Mutating a nanobody against ribosomal RNA large subunit methyltransferase H

The target was ribosomal RNA large subunit methyltransferase H from Jonquetella: MKLLVAAVGRPKEAFILQGVASYLERLRPFMAASLTLIPDGRLGKLDRLRRMEAEGAEILKLLGDRDQLIALDERGRTFTSEAFSKELFSQLDSSPGRLVLLIGGPWGISPQVKERASSLWSLSSLTFPHELALLVLAEQLYRAASIRAGTGYHHP

The starting binder was this nanobody, numbered sequentially rather than by an antibody scheme: QVQLVESGGGLAKPGGSLRLSCVATGTGITIKVMGWYRQAPGKDRELVAEIDREGKTKYADSVKGRFTISRDDAKNAVYLQMSDLKSEDTAVYYCNIFLRDENGRRLTFASYWGQGTRVTVSS

Co-folded model of the target and the binder:
């Protein structure tokens, strides 16, 4: 089982990267998981379409032909903790390549990346800053693995 | 590209000793955690020992007092000194590392597994 978390932009707050690394470190016994942070678009501050397209091009370069892409989007499918665990591992088991979970930039995900994605998922009906959403995703991945393994981290 | 080279496995008698070595290579890597897991036939892979960058160690209860993990950051190497070997220590031993890789403008956190080295303890 191979998982890639891809996110656009580098967190500004040190505790975000430290927390994300901590959860990914704890995930090691359960799956081959990695995180790649993609440079954001550096074209002019107000040129959001060109920035979005540049970010999309970088995302597509990370993907192999056999990778399954799921984008995180506020309009995506939502889950309980147990349902998320079941769906995550179903996707990991069925993917011929890696399962790739994407957190896009602040302006959203380019149409080309959305077309490549097989599904849209949502972490919550609440709105999070992108770097906090990354930390939440890392924690939820560890929680999902703990549910599958029955380790007792999760309390229903 | 990160590569792991494991060595030091083999055959030992009960009460004997072996030293496993694992060297990681790659440009721009910072190795946060290094460790050893093992898998006996028909069993799940289990943690044996791990060591972080600050030298903090964690051992499985079954190997405490018998095995010692150490790391050499200059060589990006981790070692497992196995003493007082028992037949239940027979397994394939896997090196595992967790690292930060900064290459150009990309930042990656990832784990890597060695291909395994067999340790056999025969009575």
């Amino acid at each position: 089982m191979k998982l890639l978390v891809a996110a656009v932009g580098r967190p500004k707050e040190a505790f975000i990267l430290q927390g994300v690394a901590s959860y990914l470190e704890r995930l090691r016994p359960f799956m081959a998981a990695s995180l790649t942070l993609i440079p954001d678009g550096r074209l002019g501050k107000l040129d959001r379409l060109r920035r979005m397209e540049a970010e999309g091009a970088e995302i597509l370069k990370l993907l192999g032909d056999r990778d399954q892409l799921i984008a995180l989007d506020e309009r995506g499918r939502t889950f309980t903790s147990e349902a998320f665990s079941k769906e995550l591992f179903s996707q990991l088991d069925s993917s011929p390549g890696r399962l790739v979970l994407l957190i896009g930039g602040p302006w959203g995900i380019s149409p080309q990346v959305k077309e490549r994605a097989s599904s849209l998922w949502s972490l919550s009906s609440l709105t999070f800053p992108h770097e906090l959403a990354l930390l939440v995703l890392a924690e939820q991945l560890y929680r999902a693995a703990s549910i599958r393994a029955g380790t007792g981290y999760h309390h229903p | 590209q990160v590569q792991l080279v494991e060595s030091g496995g083999g055959l030992a008698k009960p009460g004997g000793s072996l030293r496993l070595s694992c060297v990681a290579t790659g440009t721009g890597i910072t190795i946060k955690v290094m460790g050893w897991y093992r898998q006996a036939p028909g069993k799940d892979r289990e943690l044996v020992a791990e060591i972080d960058r600050e030298g903090k160690t964690k051992y499985a209860d079954s190997v405490k007092g018998r095995f010692t993990i150490s790391r050499d950051d200059a060589k990006n190497a981790v070692y497992l000194q196995m003493s007082d070997l028992k037949s239940e220590d027979t397994a394939v031993y896997y090196c595992n590392i967790f690292l930060r890789d900064e290459n150009g403008r990309r930042l990656t956190f990832a784990s890597y597994w060695g291909q395994g080295t067999r340790v056999t303890v025969s009575s």

The site on the target combined a helix carrying L17, A21, L24, E25 and R28 with a strand running from A33 to L37, and took in R10, P39 and E58 nearby. The binder engaged it mainly through CDR3, its third complementarity-determining loop. Every structure here was predicted, and every effect came from comparing those predictions, with nothing measured. Each variant carried binder mutations made on the working design, the best sequence up to that point.

F98T with R105E left a far weaker predicted binder. F98 had rested against the target's A21, L24, E25 and R28, and R105 against its P39 and R42. The variant could not be placed reliably. Losing the aromatic ring was a plausible cause, although the two mutations were not separated.

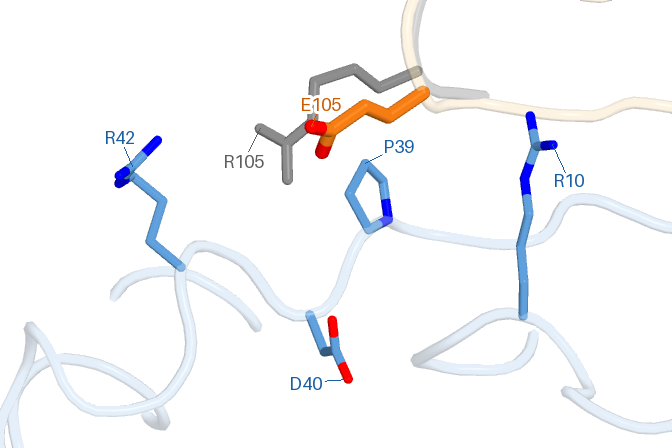
R105E is shown with target R10, P39, D40 and R42, with the old side chain gray, the new one orange and target residues blue. Dashes in these pictures mark polar contacts in a single prediction; some don't hold up in repeat predictions, and the text doesn't count them.

In the computational screen, L107A was predicted to weaken binding greatly. The leucine had touched target R10, L17 and L37, while its backbone hydrogen-bonded to that of L37. Alanine could in principle make the same bond, yet no dependable binding mode emerged, suggesting that the side chain's bulk mattered.

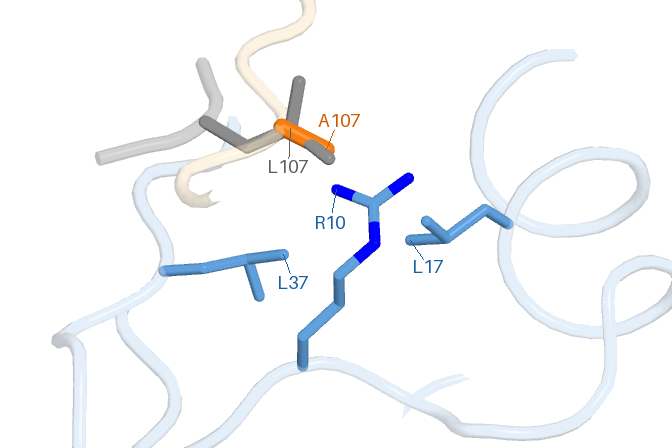
L107A is shown with target R10, L17 and L37.

In silico, affinity declined steeply with E102I, L107N and A110Y. These removed the acid that paired with target R10, put a polar amide in the leucine's largely hydrophobic place, and enlarged the residue beside target S34. The complex was too uncertain to reveal new contacts or apportion blame.

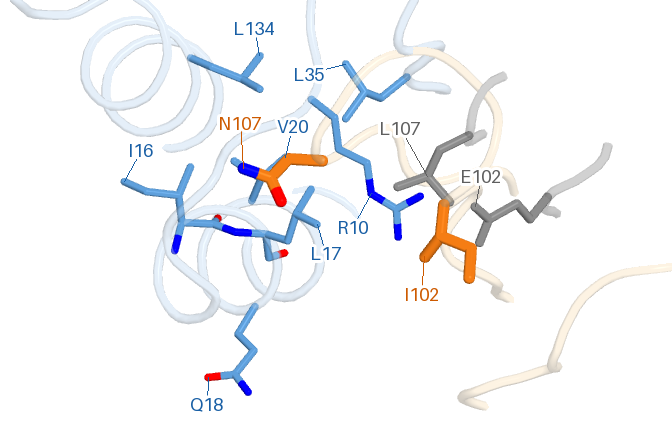
L107N and E102I are laid onto the earlier design's pose, near target R10, L17 and L35.

After E102G, L107V and S111L, the binder showed a large loss of predicted affinity. Again the acid facing target R10 was gone and position 107 was smaller, while leucine replaced a serine that had touched target R28. With no trustworthy placement, any of these could have contributed.

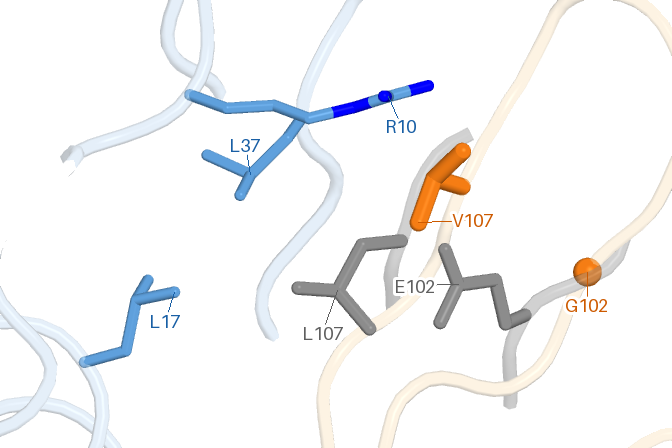
L107V and E102G are shown with target R10, L17 and L37.

Against the working design, the variant with K32L, E102W and T108I lost on predicted affinity. L32 gave up the lysine's faint contact with the target helix, and W102 offered nothing in place of the salt bridge to target R10. I108 only grazed the strand, where threonine had hydrogen-bonded to target T36. A new salt bridge from binder R105 to target E58 apparently did not compensate.

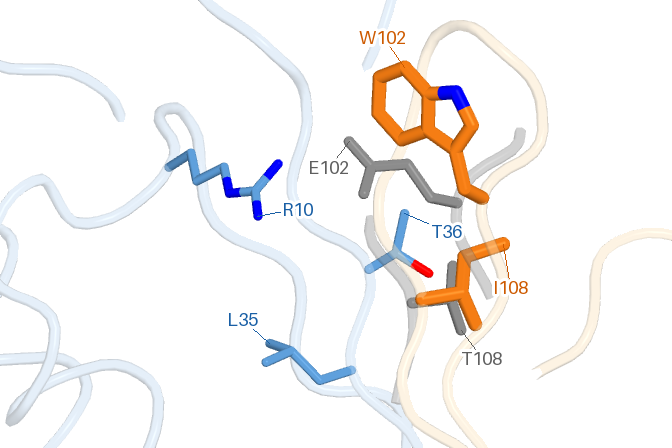
T108I and E102W are shown with target R10, L35 and T36.

Owing to R105G, the modelled complex strengthened. The arginine had leaned on target P39 and R42, bringing two positive charges together, whereas glycine merely brushed target L37 and P39. Relief of that repulsion probably outweighed the lost packing. R105G entered the working design.

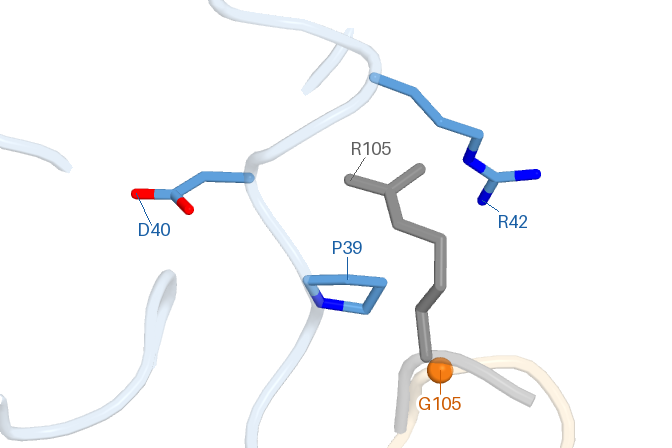
R105G is shown with target P39, D40 and R42.

L107I, F109L and A110D together made a stronger predicted binder, and all were kept. Positions 107 and 109 retained their backbone hydrogen bonds to target L37 and L35. Both let go of target L17, which binder R100 now covered, no longer close to the like charge of target R10. L109 gained target L24, and D110 stayed against target S34. The gain may have reflected this repacking, but no single mutation could claim it.

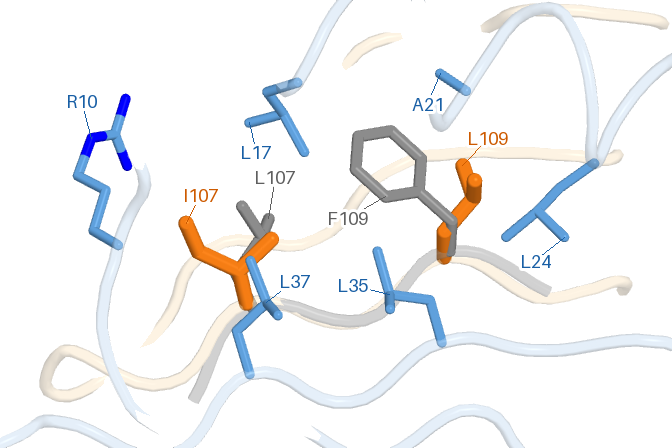
F109L and L107I are shown with target R10, L17, A21, L24, L35 and L37.

The screen predicted that F98L would weaken binding severely. Phenylalanine had spanned target L24, E25 and R28, and with leucine the binder found no convincing position. Hydrophobicity alone seemed insufficient here, where a broad, flat ring could lie across the helix.

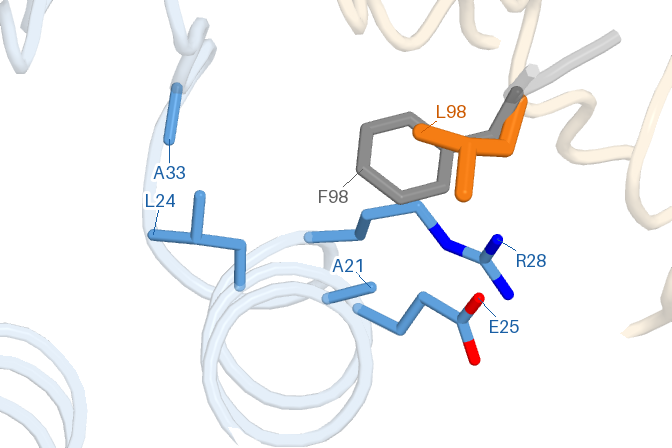
F98L is shown with target A21, L24, E25 and R28.

Computed affinity fell far below the working design's with R100P, N103S and I107L. R100 had touched target L17, I107 had touched target R10 and L37, and N103 had no regular partner. The variant's contacts could not be determined. Since leucine had fitted at 107 before, a loop distorted by proline was a reasonable but unproven explanation.

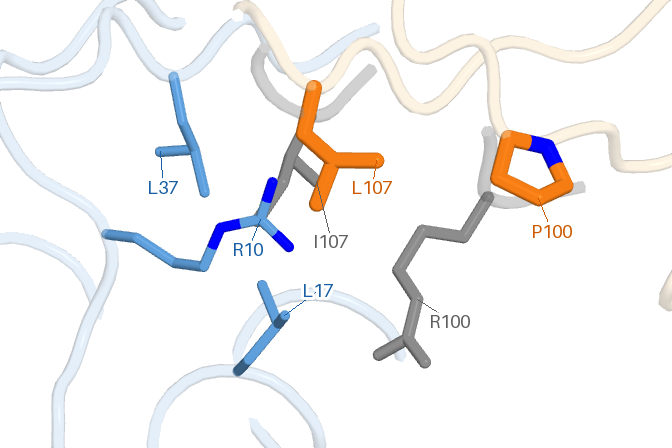
I107L and R100P are shown with target R10, L17 and L37.

After L109N, the binder showed a large drop in predicted affinity. Leucine had nestled among target A21, L24 and L35, and the asparagine variant had no reliable fit. Burying an amide among these nonpolar side chains would presumably strip away its water without supplying new partners.

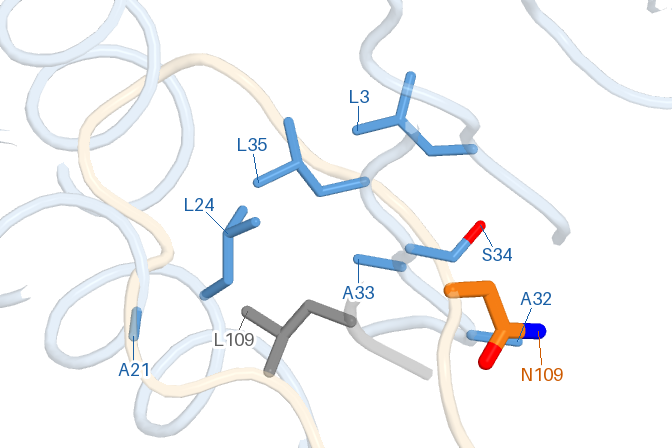
L109N is laid onto the earlier design's pose, near target A21, L24 and L35.

The variant with D52N and R100M beat the working design on predicted affinity and replaced it. D52 had sat near another acid, target E25, which the neutral asparagine touched only lightly. Methionine kept the contact with target L17 using an uncharged, hydrophobic side chain. Less repulsion, a better match to leucine, or both could have helped.

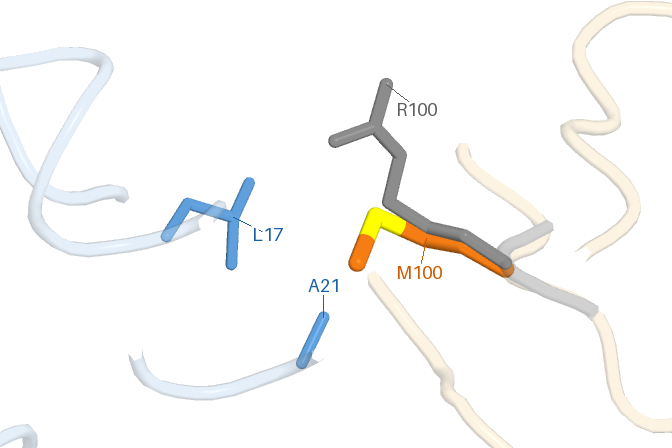
R100M is shown with target L17 and A21.

With D101L, N103S and S111D, the complex was predicted to strengthen, and all three were carried forward. Positions 101 and 103 had no lasting target contact before or after. At 111, a glancing contact with target R28 became a salt bridge, joining the one from binder E50. That was the likeliest source of the gain, though it was not tested alone. Binder E54 also came near the like charge of target E25.

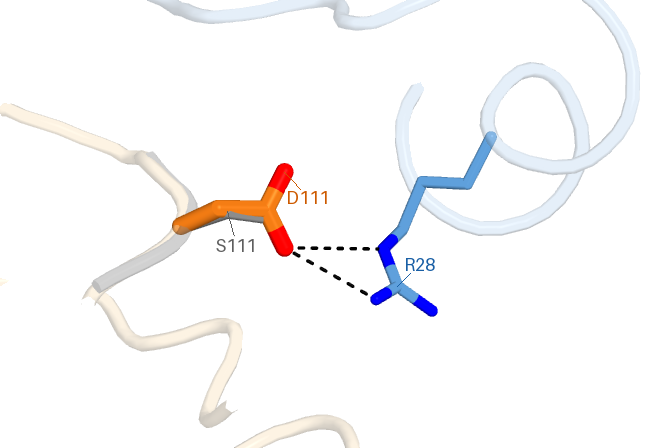
S111D is shown with target R28.

G104P, L109F and D111T left the binder weaker in the prediction. P104 lost a faint contact with target P39, while F109 kept the leucine's partners and added target L17. Threonine gave up the salt bridge to target R28, and binder N96 lost its hydrogen bond there too. The looser hold on that arginine plausibly outweighed any extra packing.

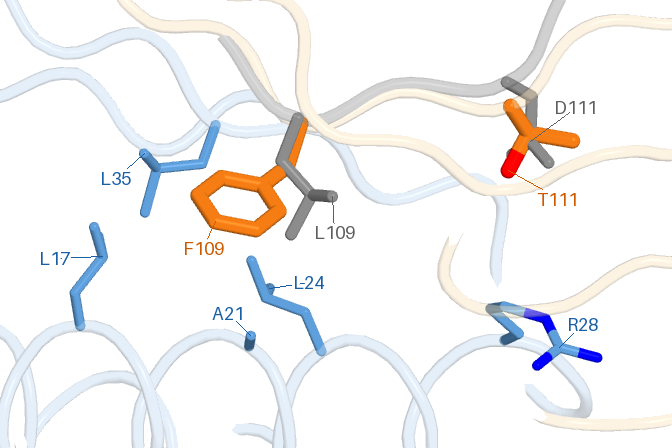
L109F and D111T are shown with target L17, A21, L24, R28 and L35.

In the screen, E50K with D111E was predicted to weaken binding. E111 still paired with target R28, but K50 lost its salt bridge to that residue, and binder V33 no longer rested on it. This pointed to the charge reversal more than to the longer acid.

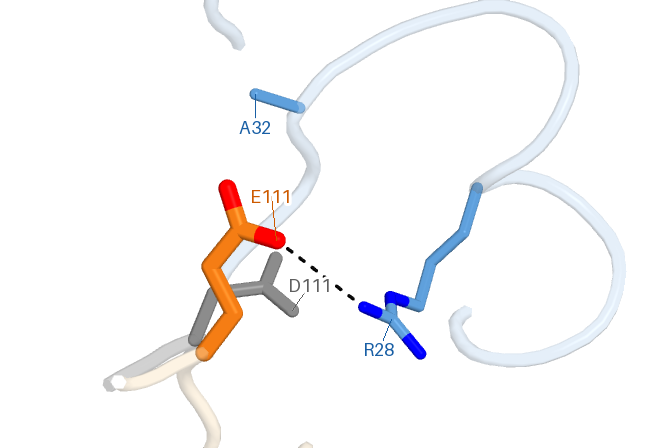
D111E is shown with target R28 and A32.

In silico, the L109Y variant's affinity declined sharply. Tyrosine kept the backbone bond and the contacts with target A21, L24 and L35, and also reached target L17. However, binder F98 lost target L24, and binder M100 lost L17. The larger, hydroxyl-bearing ring may have displaced its neighbours from the hydrophobic patch.

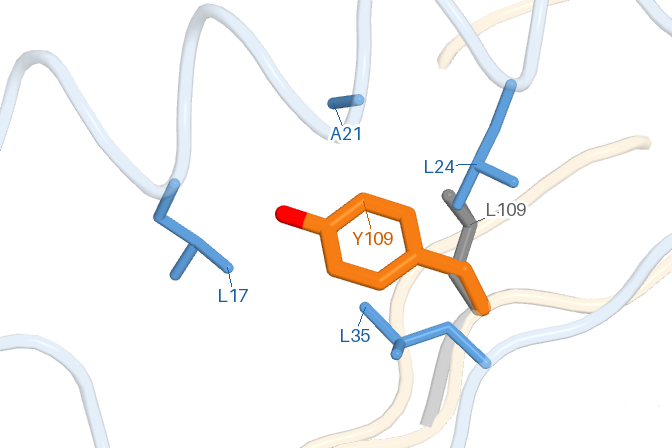
L109Y is shown with target L17, A21, L24 and L35.

After I107L alone, predicted affinity was about level with the working design's. Leucine exchanged contact with target R10 for target L17, preserving both the packing and the backbone bond at target L37. The two isomers seemed interchangeable, and I107 stayed.

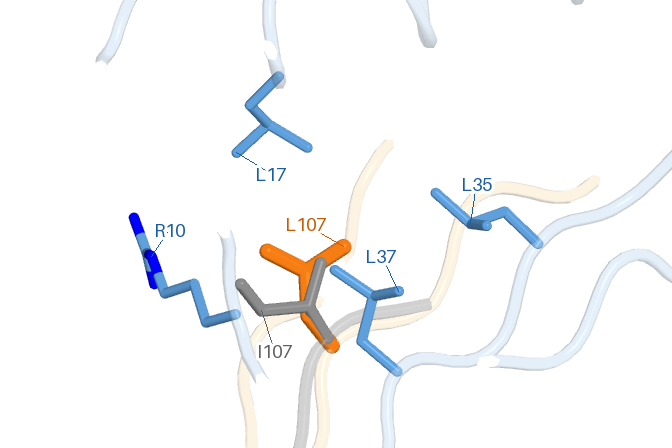
I107L is shown with target R10, L17, L35 and L37.

Against the working design, V33T, N96H and I107L together lost on computed affinity. T33 formed hydrogen bonds to target E25 in place of valine's packing on E25 and R28. H96 only skimmed target R28, where asparagine had made a hydrogen bond. L107 behaved as it had alone, so the cost probably lay with the other two mutations.

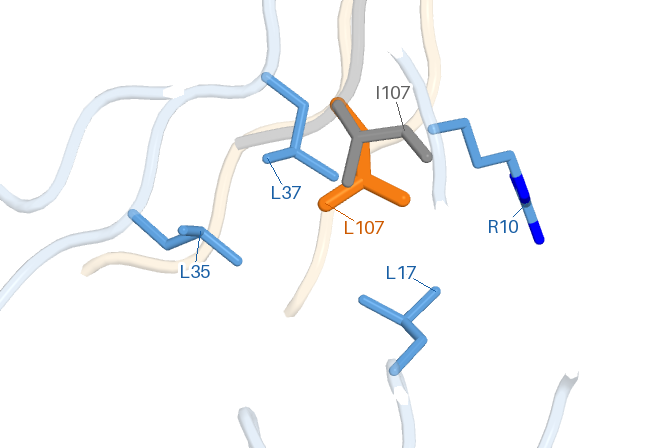
This variant's I107L is shown with target R10, L17, L35 and L37.

Owing to N96Y, F98L and T108D, the modelled complex weakened greatly. Y96 lost the hydrogen bond to target R28, and L98 touched target E25 and R28 but no longer L24. D108 hydrogen-bonded to target T36, where threonine had been packing. The result agreed with F98L alone, although the other mutations may have added to it.

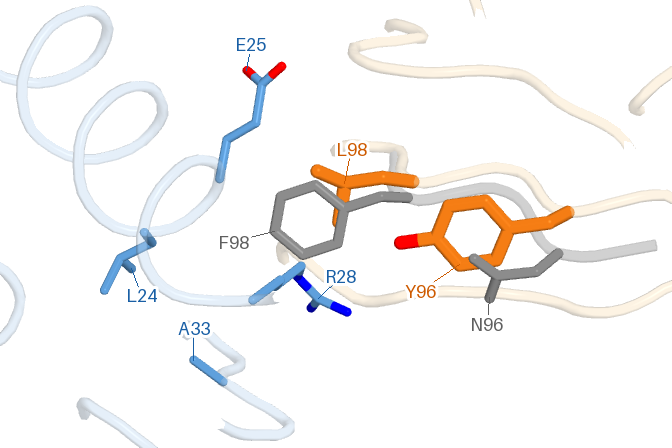
F98L and N96Y are shown with target L24, E25, R28 and A33.

The best design overall carried D52N, R100M, D101L, N103S, R105G, L107I, F109L, A110D and S111D. It had a confidently modelled interface and was predicted to bind far better than the starting nanobody.

Its sequence was: QVQLVESGGGLAKPGGSLRLSCVATGTGITIKVMGWYRQAPGKDRELVAEINREGKTKYADSVKGRFTISRDDAKNAVYLQMSDLKSEDTAVYYCNIFLMLESGGRITLDDYWGQGTRVTVSS

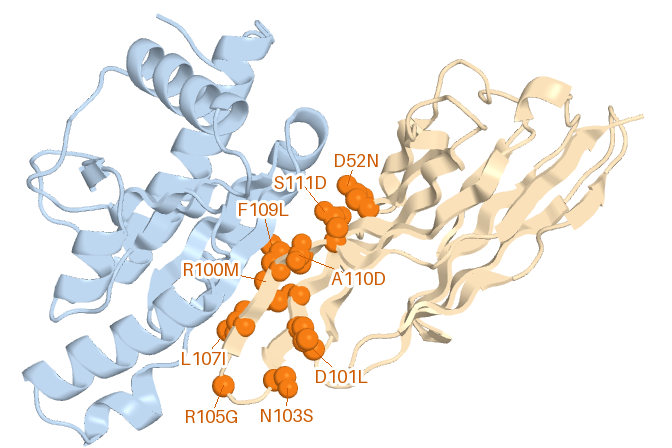
The whole final complex is shown with the target pale blue, the binder pale orange and the side chains that differ from the start as orange spheres.

Taken together, the predictions favored a binder whose CDR3 paired its backbone with target L35 and L37 and laid closely fitted hydrophobic side chains against that strand and the helix. This meant phenylalanine at 98, isoleucine or leucine at 107, and leucine at 109, with methionine at 100 suiting target L17. Around that core, they favored surrounding target R28 with the binder's acids E50 and D111, a hydrogen bond from N96 and packing from V33. At the edges, the best design retained salt bridges from binder E102 to target R10 and from binder R106 to target E58.

The predictions argued against shrinking 98 or 107, placing asparagine or tyrosine at 109, and keeping arginine at 105 beside target R42. Less directly, because those mutations came in groups, they also argued against proline at 100 and against removing the partners of target R28 or R10.